The starting design is a 67-residue minibinder that lays two helices against a bacterial transcriptional regulator of the TetR family. All structures and effects on binding described here are computed, not measured, and each outcome reflects how a structure prediction model judges the interface.

Target sequence: MAVEKRAPRYVWLDEGLKVLEQEGPGALSIENLSSRTGKTKGSFYHHFKNREVYIEALLEYYGEITSMQLDDGDALEHLKKLTDHVFQIPGGLELAVRAWALYDPVVREFQDRMDHMRLEHLKKVHRKNFDDETLAELKAIKDYSIYIGLQQLRGHYKGENFKELLKWMYVS

Starting binder sequence: MTFWDLIALGAMVYVEVEQLRQKIRNSDDPEEKEELRERIQELLDHFKDLIDAYVDYYDDNDDFRDQ

In silico complex, binder last:
């Protein structure tokens, strides 16, 4: 339903995420976005005061679409729900944003907050098995390090090789 | 679903499987042990299916980068 009709603001944000993934943050100019959307610069300024405001809105939108849909409830229930409702999975978008954070302090602050929330979630999950907070934290760091590392190494592991790697890490 | 969601769910599956394995070790009832083993297998099978779905979707939609 929402896919068929979208507020005009999100046309710009959706395109910005594609630019980030496909071309990188240096291509996030109002001119390039206007060309890609087929909309005018005037239309852009109707929704976003300037590029800085747009970038903040873009990061907020990125956070929304990558926000965890999981609580700390039953794993099997989550597995069944997510398997039935796999719609859009951003390709290398998270890698692109993490790389951008190396050079942009606004993006770095955003990425740091996201990393903190994710690590705290993983600690909470592991505290179900460990009374020792230090062990739960070490398990959380291990999980998150695997996540970050595999984002970076994705190009070395494709198709069946990547499936086997993930299964080895989490199923066996 | 994102790659983050997959990894976070993997941690949840790991924790639940370990809890079930502990219950198996502490049980004296063969029927209970078998039920717990079946539950573990159900979790692992569903997670394998999710891994497959994620990787297949990601591979199909990652083609922009090669252009």
């Amino acid at each position: 339903m929402a896919v068929e009709k979208r507020a005009p603001r999100y046309v710009w944000l959706d395109e910005g995420l594609k630019v980030l993934e496909q071309e990188g943050p240096g291509a996030l100019s109002i001119e390039n976005l206007s060309s890609r959307t087929g909309k005018t610069k005037g239309s852009f300024y109707h929704h976003f005061k300037n590029r800085e405001v747009y970038i903040e809105a873009l990061l907020e939108y990125y956070g929304e679409i990558t926000s965890m849909q999981l609580d700390d409830g039953d794993a099997l229930e989550h597995l069944k729900k997510l398997t039935d409702h796999v719609f859009q999975i951003p390709g290398g978008l998270e890698l692109a944003v993490r790389a951008w954070a190396l050079y942009d302090p606004v993006v770095r602050e955003f990425q740091d907050r996201m990393d903190h929330m994710r690590l705290e979630h993983l600690k909470k999950v592991h505290r179900k098995n460990f009374d020792d907070e230090t062990l739960a934290e070490l398990k959380a760091i291990k999980d998150y390090s695997i996540y970050i590392g595999l984002q970076q190494l994705r190009g070395h592991y494709k198709g069946e090789n990547f499936k086997e790697l993930l299964k080895w890490m989490y199923v066996s | 679903m994102t790659f983050w969601d997959l990894i976070a769910l993997g941690a949840m599956v790991y924790v639940e499987v370990e809890q079930l394995r502990q219950k198996i070790r502490n049980s004296d009832d063969p029927e209970e042990k078998e039920e717990l083993r079946e539950r573990i297998q159900e979790l692992l099978d569903h997670f394998k299916d999710l891994i497959d779905a994620y990787v297949d979707y990601y591979d199909d939609n990652d083609d922009f980068r090669d252009q």

On the binder's first helix, F3, W4 and I7 gather around target Y147, while L9, M12 and V15 reach the target helices bearing H78 and V125. On the second, F47 and I51 cover target L79, L166, Y170 and V171, and D52, D56 and D59 pair with target K167, K163 and R154, respectively. Each candidate carries binder substitutions and is compared with the parent sequence, the best design up to that point.

## Candidate 1: Y57H and Y58W

Late in the second helix, binder Y57 contacts target F87 and Q88, and Y58 rests against target G91 and R154. With Y57H and Y58W, predicted binding is about the same, and the parent sequence stays. H57 meets target V86 and Q88, while W58 lies against target R154 and F162, apparently an even exchange of contacts.

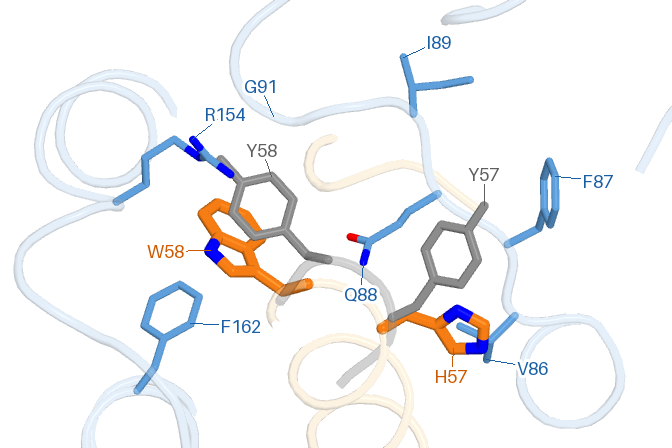
Y57H and Y58W, with old side chains in gray, new ones in orange, and target residues including F87, Q88 and R154 in blue. Here and below, any dashes link polar atoms that lie close in one sampled model; the text follows the consensus of the predictions, so the two can differ.

## Candidate 2: D52E and Y54D

D52E lengthens the second-helix acid paired with target K167, and Y54D replaces a ring that grazes target F162. The modelled interface deteriorates. E52 bridges target K163 and K167, and D54 touches target F87, but binder L50 loses target L82 and T83. A carboxylate beside a nonpolar ring may cost more than the extra salt bridge returns.

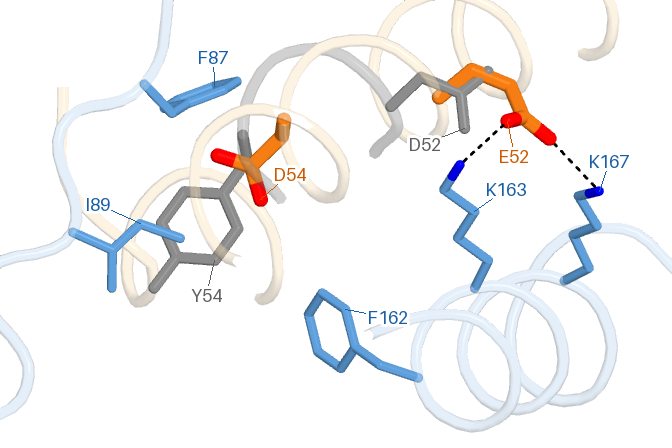
D52E and Y54D with target F87, F162, K163 and K167.

## Candidate 3: G10W, H46W and F47I

Binder G10 scarcely reaches target Y170, H46 lies against target L76, L79 and K80, and F47 spans target L79, Y170 and V171. Introducing G10W, H46W and F47I leaves predicted binding essentially unchanged, and none is kept. W10 reaches target I146, M169 and Y170, and W46 adds target T83, whereas I47 retains only Y170. The larger rings may offset the packing lost at position 47.

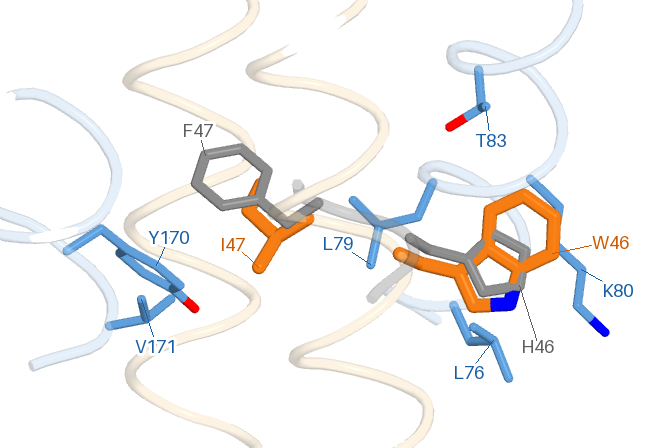
H46W and F47I with target L76, L79, T83 and Y170.

## Candidate 4: E16Q and R65L

E16Q neutralizes a first-helix acid that sits near target D74 and hydrogen-bonds to the target A75 backbone. R65L alters a tail residue with no stable contact. The modelled interface is about as good as before, so the parent sequence stands. Q16 keeps the backbone bond and adds one to D74, while L65 remains free. Relieving the like-charge pairing brings no evident benefit in this combination.

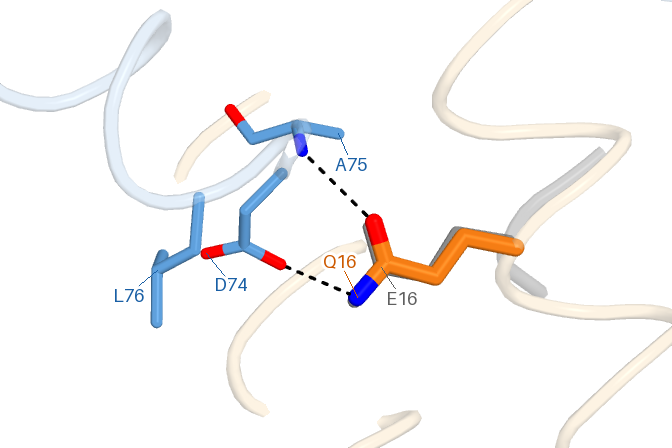
E16Q with target D74, A75 and L76.

## Candidate 5: L44K and Y58E

On the second helix, L44K changes a leucine touching target V171, and Y58E changes the tyrosine against target G91 and R154. The candidate is predicted to bind more tightly and becomes the parent sequence. K44 still touches V171, as lysine's long hydrocarbon stem allows, and E58 forms a salt bridge with R154. Better charge pairing around that arginine may contribute, although neither substitution is tested alone.

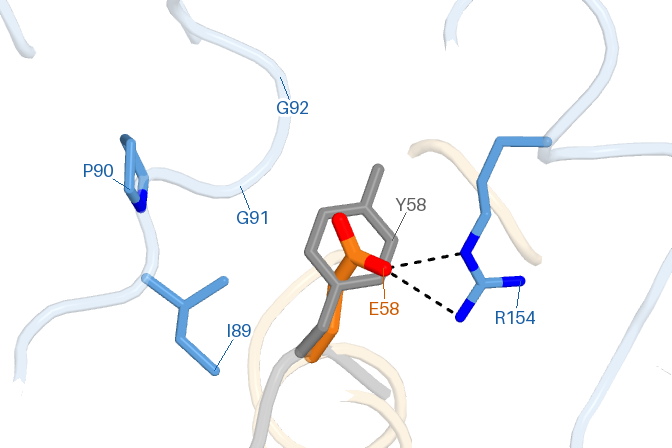
Y58E with target G91 and R154.

## Candidate 6: A11L, F47Y and D56E

A11L enlarges a first-helix residue loosely surrounded by target L122, V125, H126, D143 and Y170. F47Y adds a hydroxyl to the ring on target L79, Y170 and V171, and D56E extends the partner of target K163. Predicted binding weakens. L11 packs more fully and Y47 keeps its neighbours, but E56 disengages and binder D59 loses target R154. These lost salt bridges may outweigh the gains.

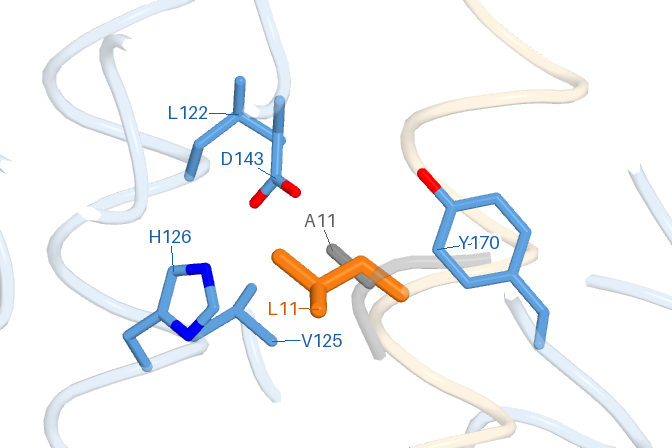
A11L with target L122, V125, H126 and Y170.

## Candidate 7: F3I, L9M and G10L

In the first helix, F3 nestles among target Y147, L150, Q151, F162 and L166, L9 touches target L70, H78 and L79, and G10 skims target Y170. With F3I, L9M and G10L, the design is predicted to bind more weakly. M9 and L10 find nonpolar partners, including target L82 and M169 respectively, but I3 keeps only Y147 and L150. Isoleucine probably underfills the space the ring occupies.

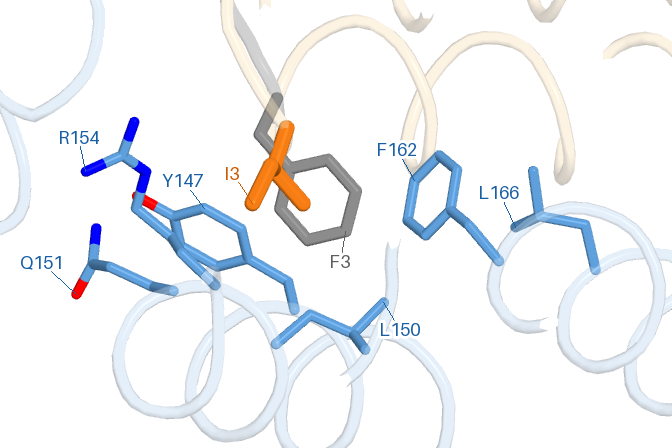
F3I with target Y147, L150, F162 and L166.

## Candidate 8: M1I, H46D and I51Y

Binder M1 shares a backbone hydrogen bond with target I89, H46 covers target L76, L79 and K80, and I51 lies on target K163, L166 and K167. After M1I, H46D and I51Y, the modelled interface deteriorates. I1 bonds to the target F87 backbone instead, D46 loses L76, and Y51 keeps its partners while binder F3 loses L166. Charge beside the leucines or crowding near F3 could be responsible.

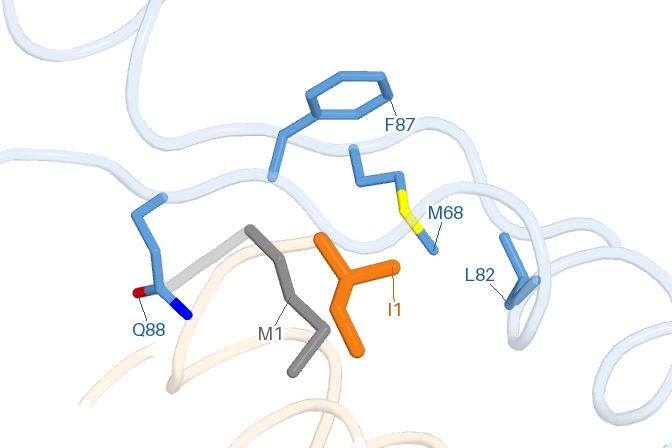
M1I with target M68, L82 and F87.

## Candidate 9: V15Y and D52Q

V15Y enlarges a first-helix residue against target V125, H126 and K128, and D52Q removes the charge facing target K167. Binding is predicted to be far weaker. Y15 now contacts target H126, F130 and K139, and Q52 hydrogen-bonds to target K163, which loses its salt bridge with binder D56. Both the loss of two charge pairs and the bulk at position 15 are plausible causes.

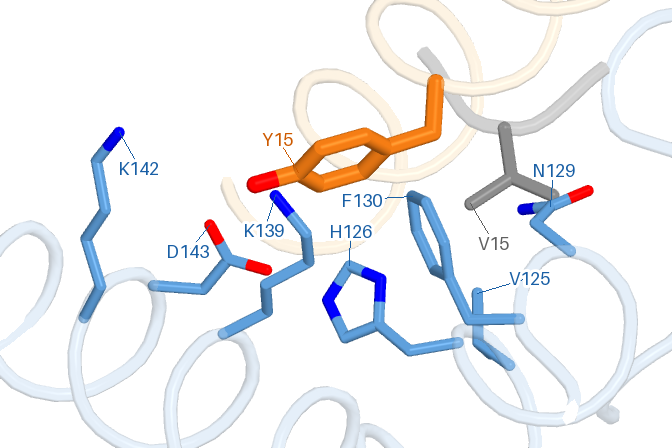
V15Y with target V125, H126, F130 and K139.

## Candidate 10: Y14K, E16Q and F64L

Binder Y14 only brushes target H126 and K139, E16 sits by target D74 and A75, and F64 in the tail has no lasting contact. With Y14K, E16Q and F64L the modelled interface improves, and all three are carried forward. K14 rests on target Y170, and Q16 hydrogen-bonds to the backbones of target G73 and A75. L64 stays free, but binder D62 and R65 gain salt bridges with target K158 and E21. Since candidate 4 also carries E16Q without benefit, the other substitutions or the combination may matter more.

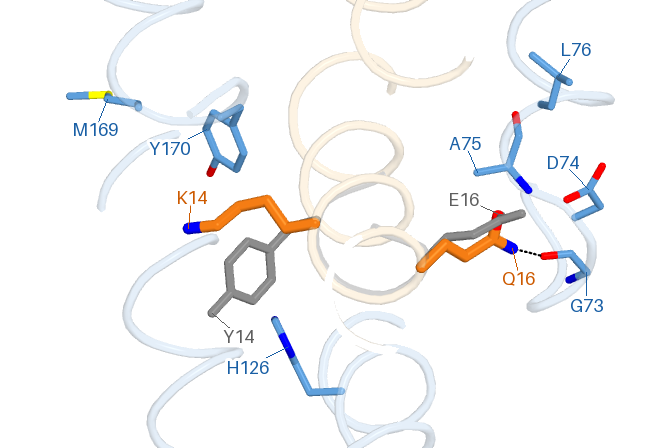
E16Q and Y14K with target G73, D74, A75 and Y170.

## Candidate 11: I51W and Y57V

I51W puts a large ring where the second helix meets target K163, L166 and K167, and Y57V shortens a residue on target Q88. The modelled interface deteriorates sharply. V57 retains Q88, but W51 trades both lysines for target F162, and binder F3 loses L166. As with tyrosine in candidate 8, an aromatic residue at position 51 seems to compete with F3 for space.

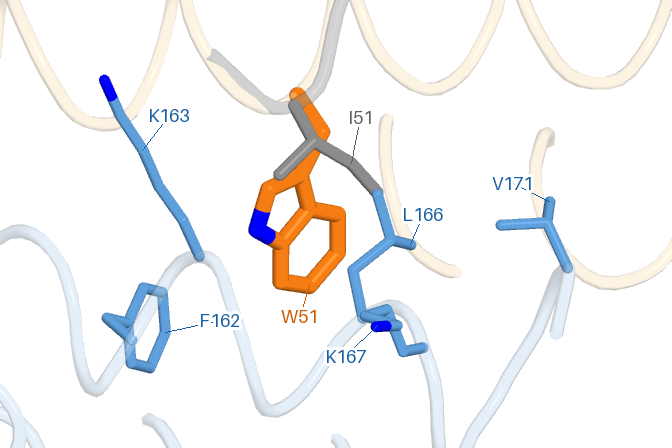
I51W with target F162, K163, L166 and K167.

## Candidate 12: M12E and Q16E

M12E places an acid against target D72, A75, H78 and V125, and Q16E restores one where glutamine bonds to target G73 and A75. Predicted binding hardly shifts, and the parent sequence is retained. E12 hydrogen-bonds to H78, while E16 loses the backbone bonds and again faces target D74. The new bond may compensate, or this region may simply tolerate acids.

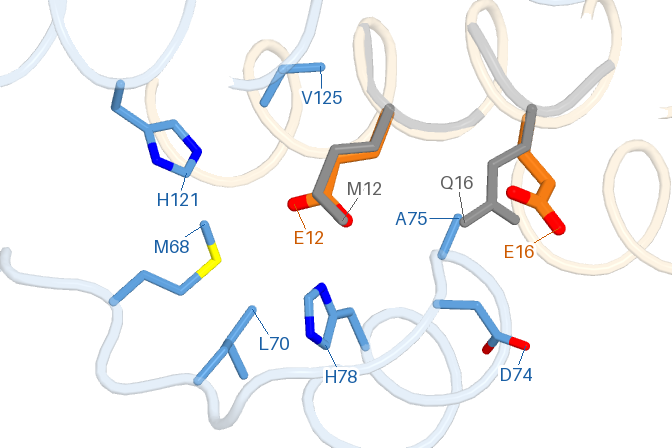
M12E and Q16E with target D74, A75, H78 and V125.

## Candidate 13: L43V and K48W

In the second helix, L43 touches target A75 and L76, and K48 runs along target K167 and V171. The candidate with L43V and K48W is predicted to bind more weakly. V43 no longer reaches A75, W48 finds no additional partner, and binder R39 loses a salt bridge with target D74. The shorter valine may loosen packing that the tryptophan does not replace.

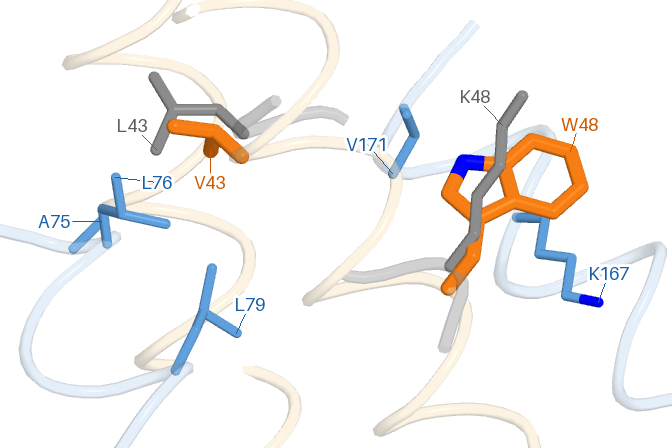
L43V and K48W with target A75, L76, K167 and V171.

## Candidate 14: Q16R and K48W

Q16R replaces the amide bonded to the target G73 and A75 backbones, and K48W again replaces the lysine on target K167 and V171. Weaker binding is predicted. R16 makes only glancing contact, with no salt bridge to target D74, and W48 touches K167 alone. The substitution shared with candidate 13 casts suspicion on tryptophan at position 48, without isolating it.

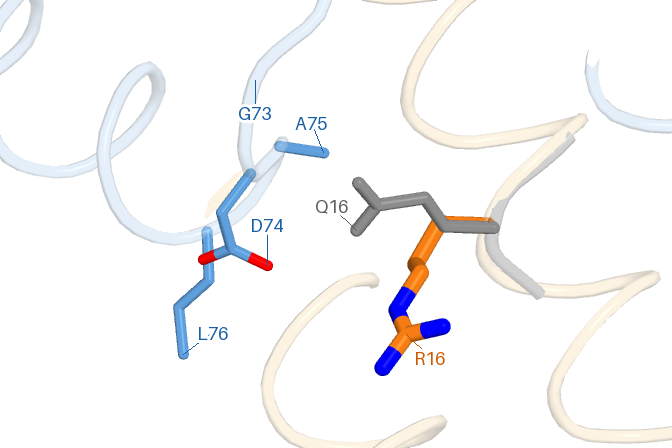
Q16R with target G73, D74 and A75.

## Candidate 15: F3P, I51M and E58Q

F3P removes the ring seated among target Y147, L150, Q151, F162 and L166. I51M alters a neighbour of L166, and E58Q neutralizes a partner of target R154. The design is predicted to bind much more weakly. P3 touches only Y147, M51 keeps the isoleucine's contacts, and Q58 is nearly detached. The vacated pocket is a likely cause, perhaps compounded by the lost salt bridge.

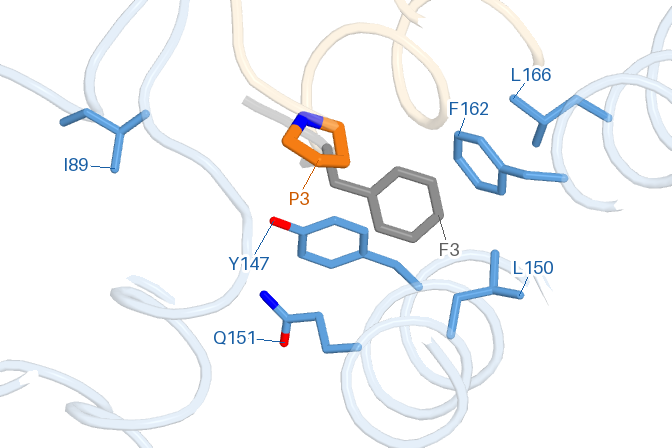
F3P with target Y147, L150, Q151, F162 and L166.

## Candidate 16: K48Y and Y57M

K48Y introduces a ring beside target K167 and V171, while Y57M removes one from target Q88. The modelled interface deteriorates. Y48 keeps both neighbours and M57 adds target V86, so the local contacts do not explain the result. Farther away, binder Q19 loses its hydrogen bond to the target K128 backbone.

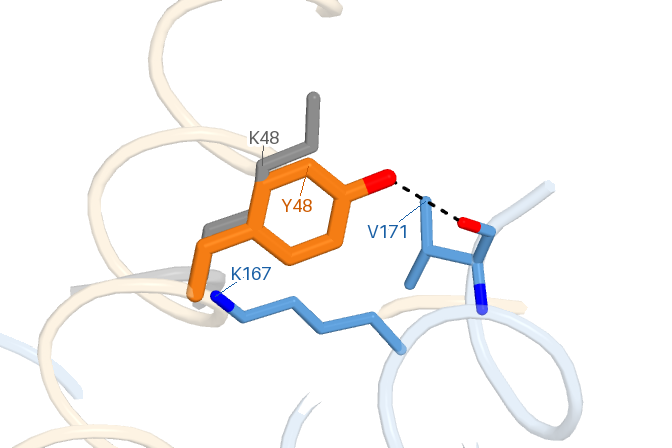
K48Y with target K167 and V171.

## Candidate 17: F3N and E58I

F3N puts a small amide into the pocket between target Y147 and L166, and E58I replaces the acid paired with target R154. Predicted binding falls steeply. N3 holds only Y147, I58 turns to target F162, and binder D59 also loses R154. Asparagine is probably too small and polar for this pocket, though, as in candidate 15, position 58 changes too.

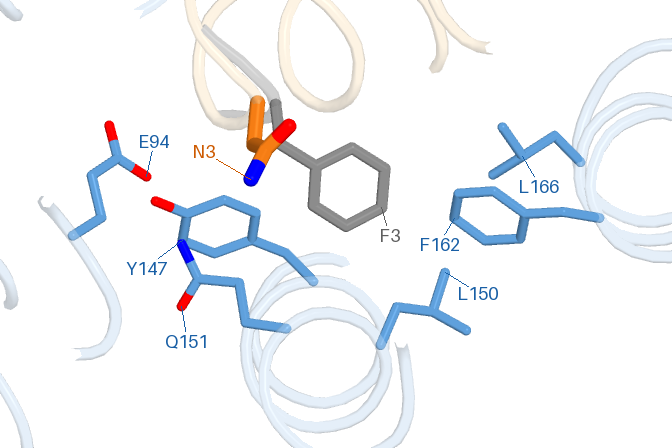
F3N with target Y147, L150, F162 and L166.

## Candidate 18: K14Q and E58R

K14Q neutralizes the lysine on target Y170, and E58R reverses the charge facing target R154. This candidate is predicted to bind more tightly, and both substitutions are kept. Q14 retains Y170 and hydrogen-bonds to the target M169 backbone. R58 lies on target F162 and bonds to the target Y157 backbone, while binder D62 takes over R154 from E58 and D59. The new backbone bonds may account for the gain, with the replacement salt bridge making the reversal tolerable.

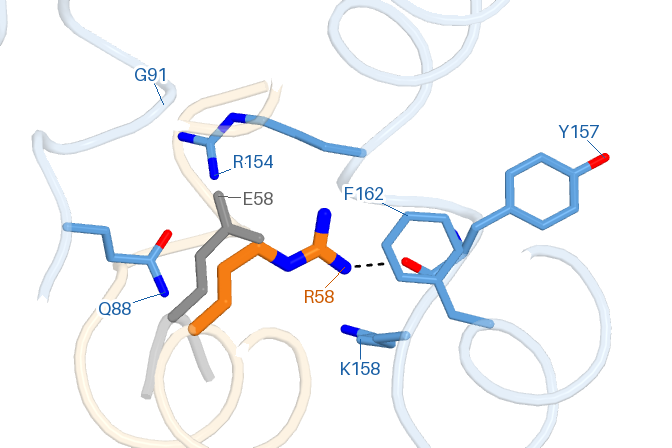
E58R with target R154, Y157 and F162.

## The final design and what the target favors

Candidate 18 is the best design overall and is predicted to bind far more tightly than the start, with a confidently modelled interface. It carries Y14Q, E16Q, L44K, Y58R and F64L.

Final binder sequence: MTFWDLIALGAMVQVQVEQLRQKIRNSDDPEEKEELRERIQELKDHFKDLIDAYVDYRDDNDDLRDQ

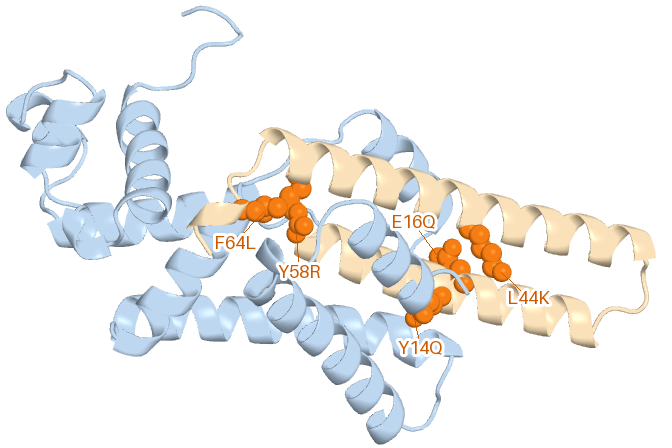
The final complex, with the target in pale blue, the binder in pale orange and side chains that differ from the start as orange spheres.

Because every candidate combines substitutions, preferences at single positions are inferences. The predictions favor preserving the nonpolar core: binder F3 in the pocket between target Y147 and L166, binder W4 and I7 beside it, and binder L43, F47 and I51 along the second helix. Around this core they favor acids at binder positions 52 and 56 for target K167 and K163, and an acidic partner for target R154, which can come from the helix or the tail. Polar side chains that reach the target backbone, as binder Q14, Q16 and R58 do, suit the periphery, although position 16 also tolerates glutamate.

The predictions disfavor smaller residues at binder position 3, aromatic rings at positions 15, 48 and 51, and changes that leave the target's K163 and K167 without acidic partners. Added bulk and extra contacts do not by themselves bring tighter predicted binding, especially when they disturb the seating of binder F3.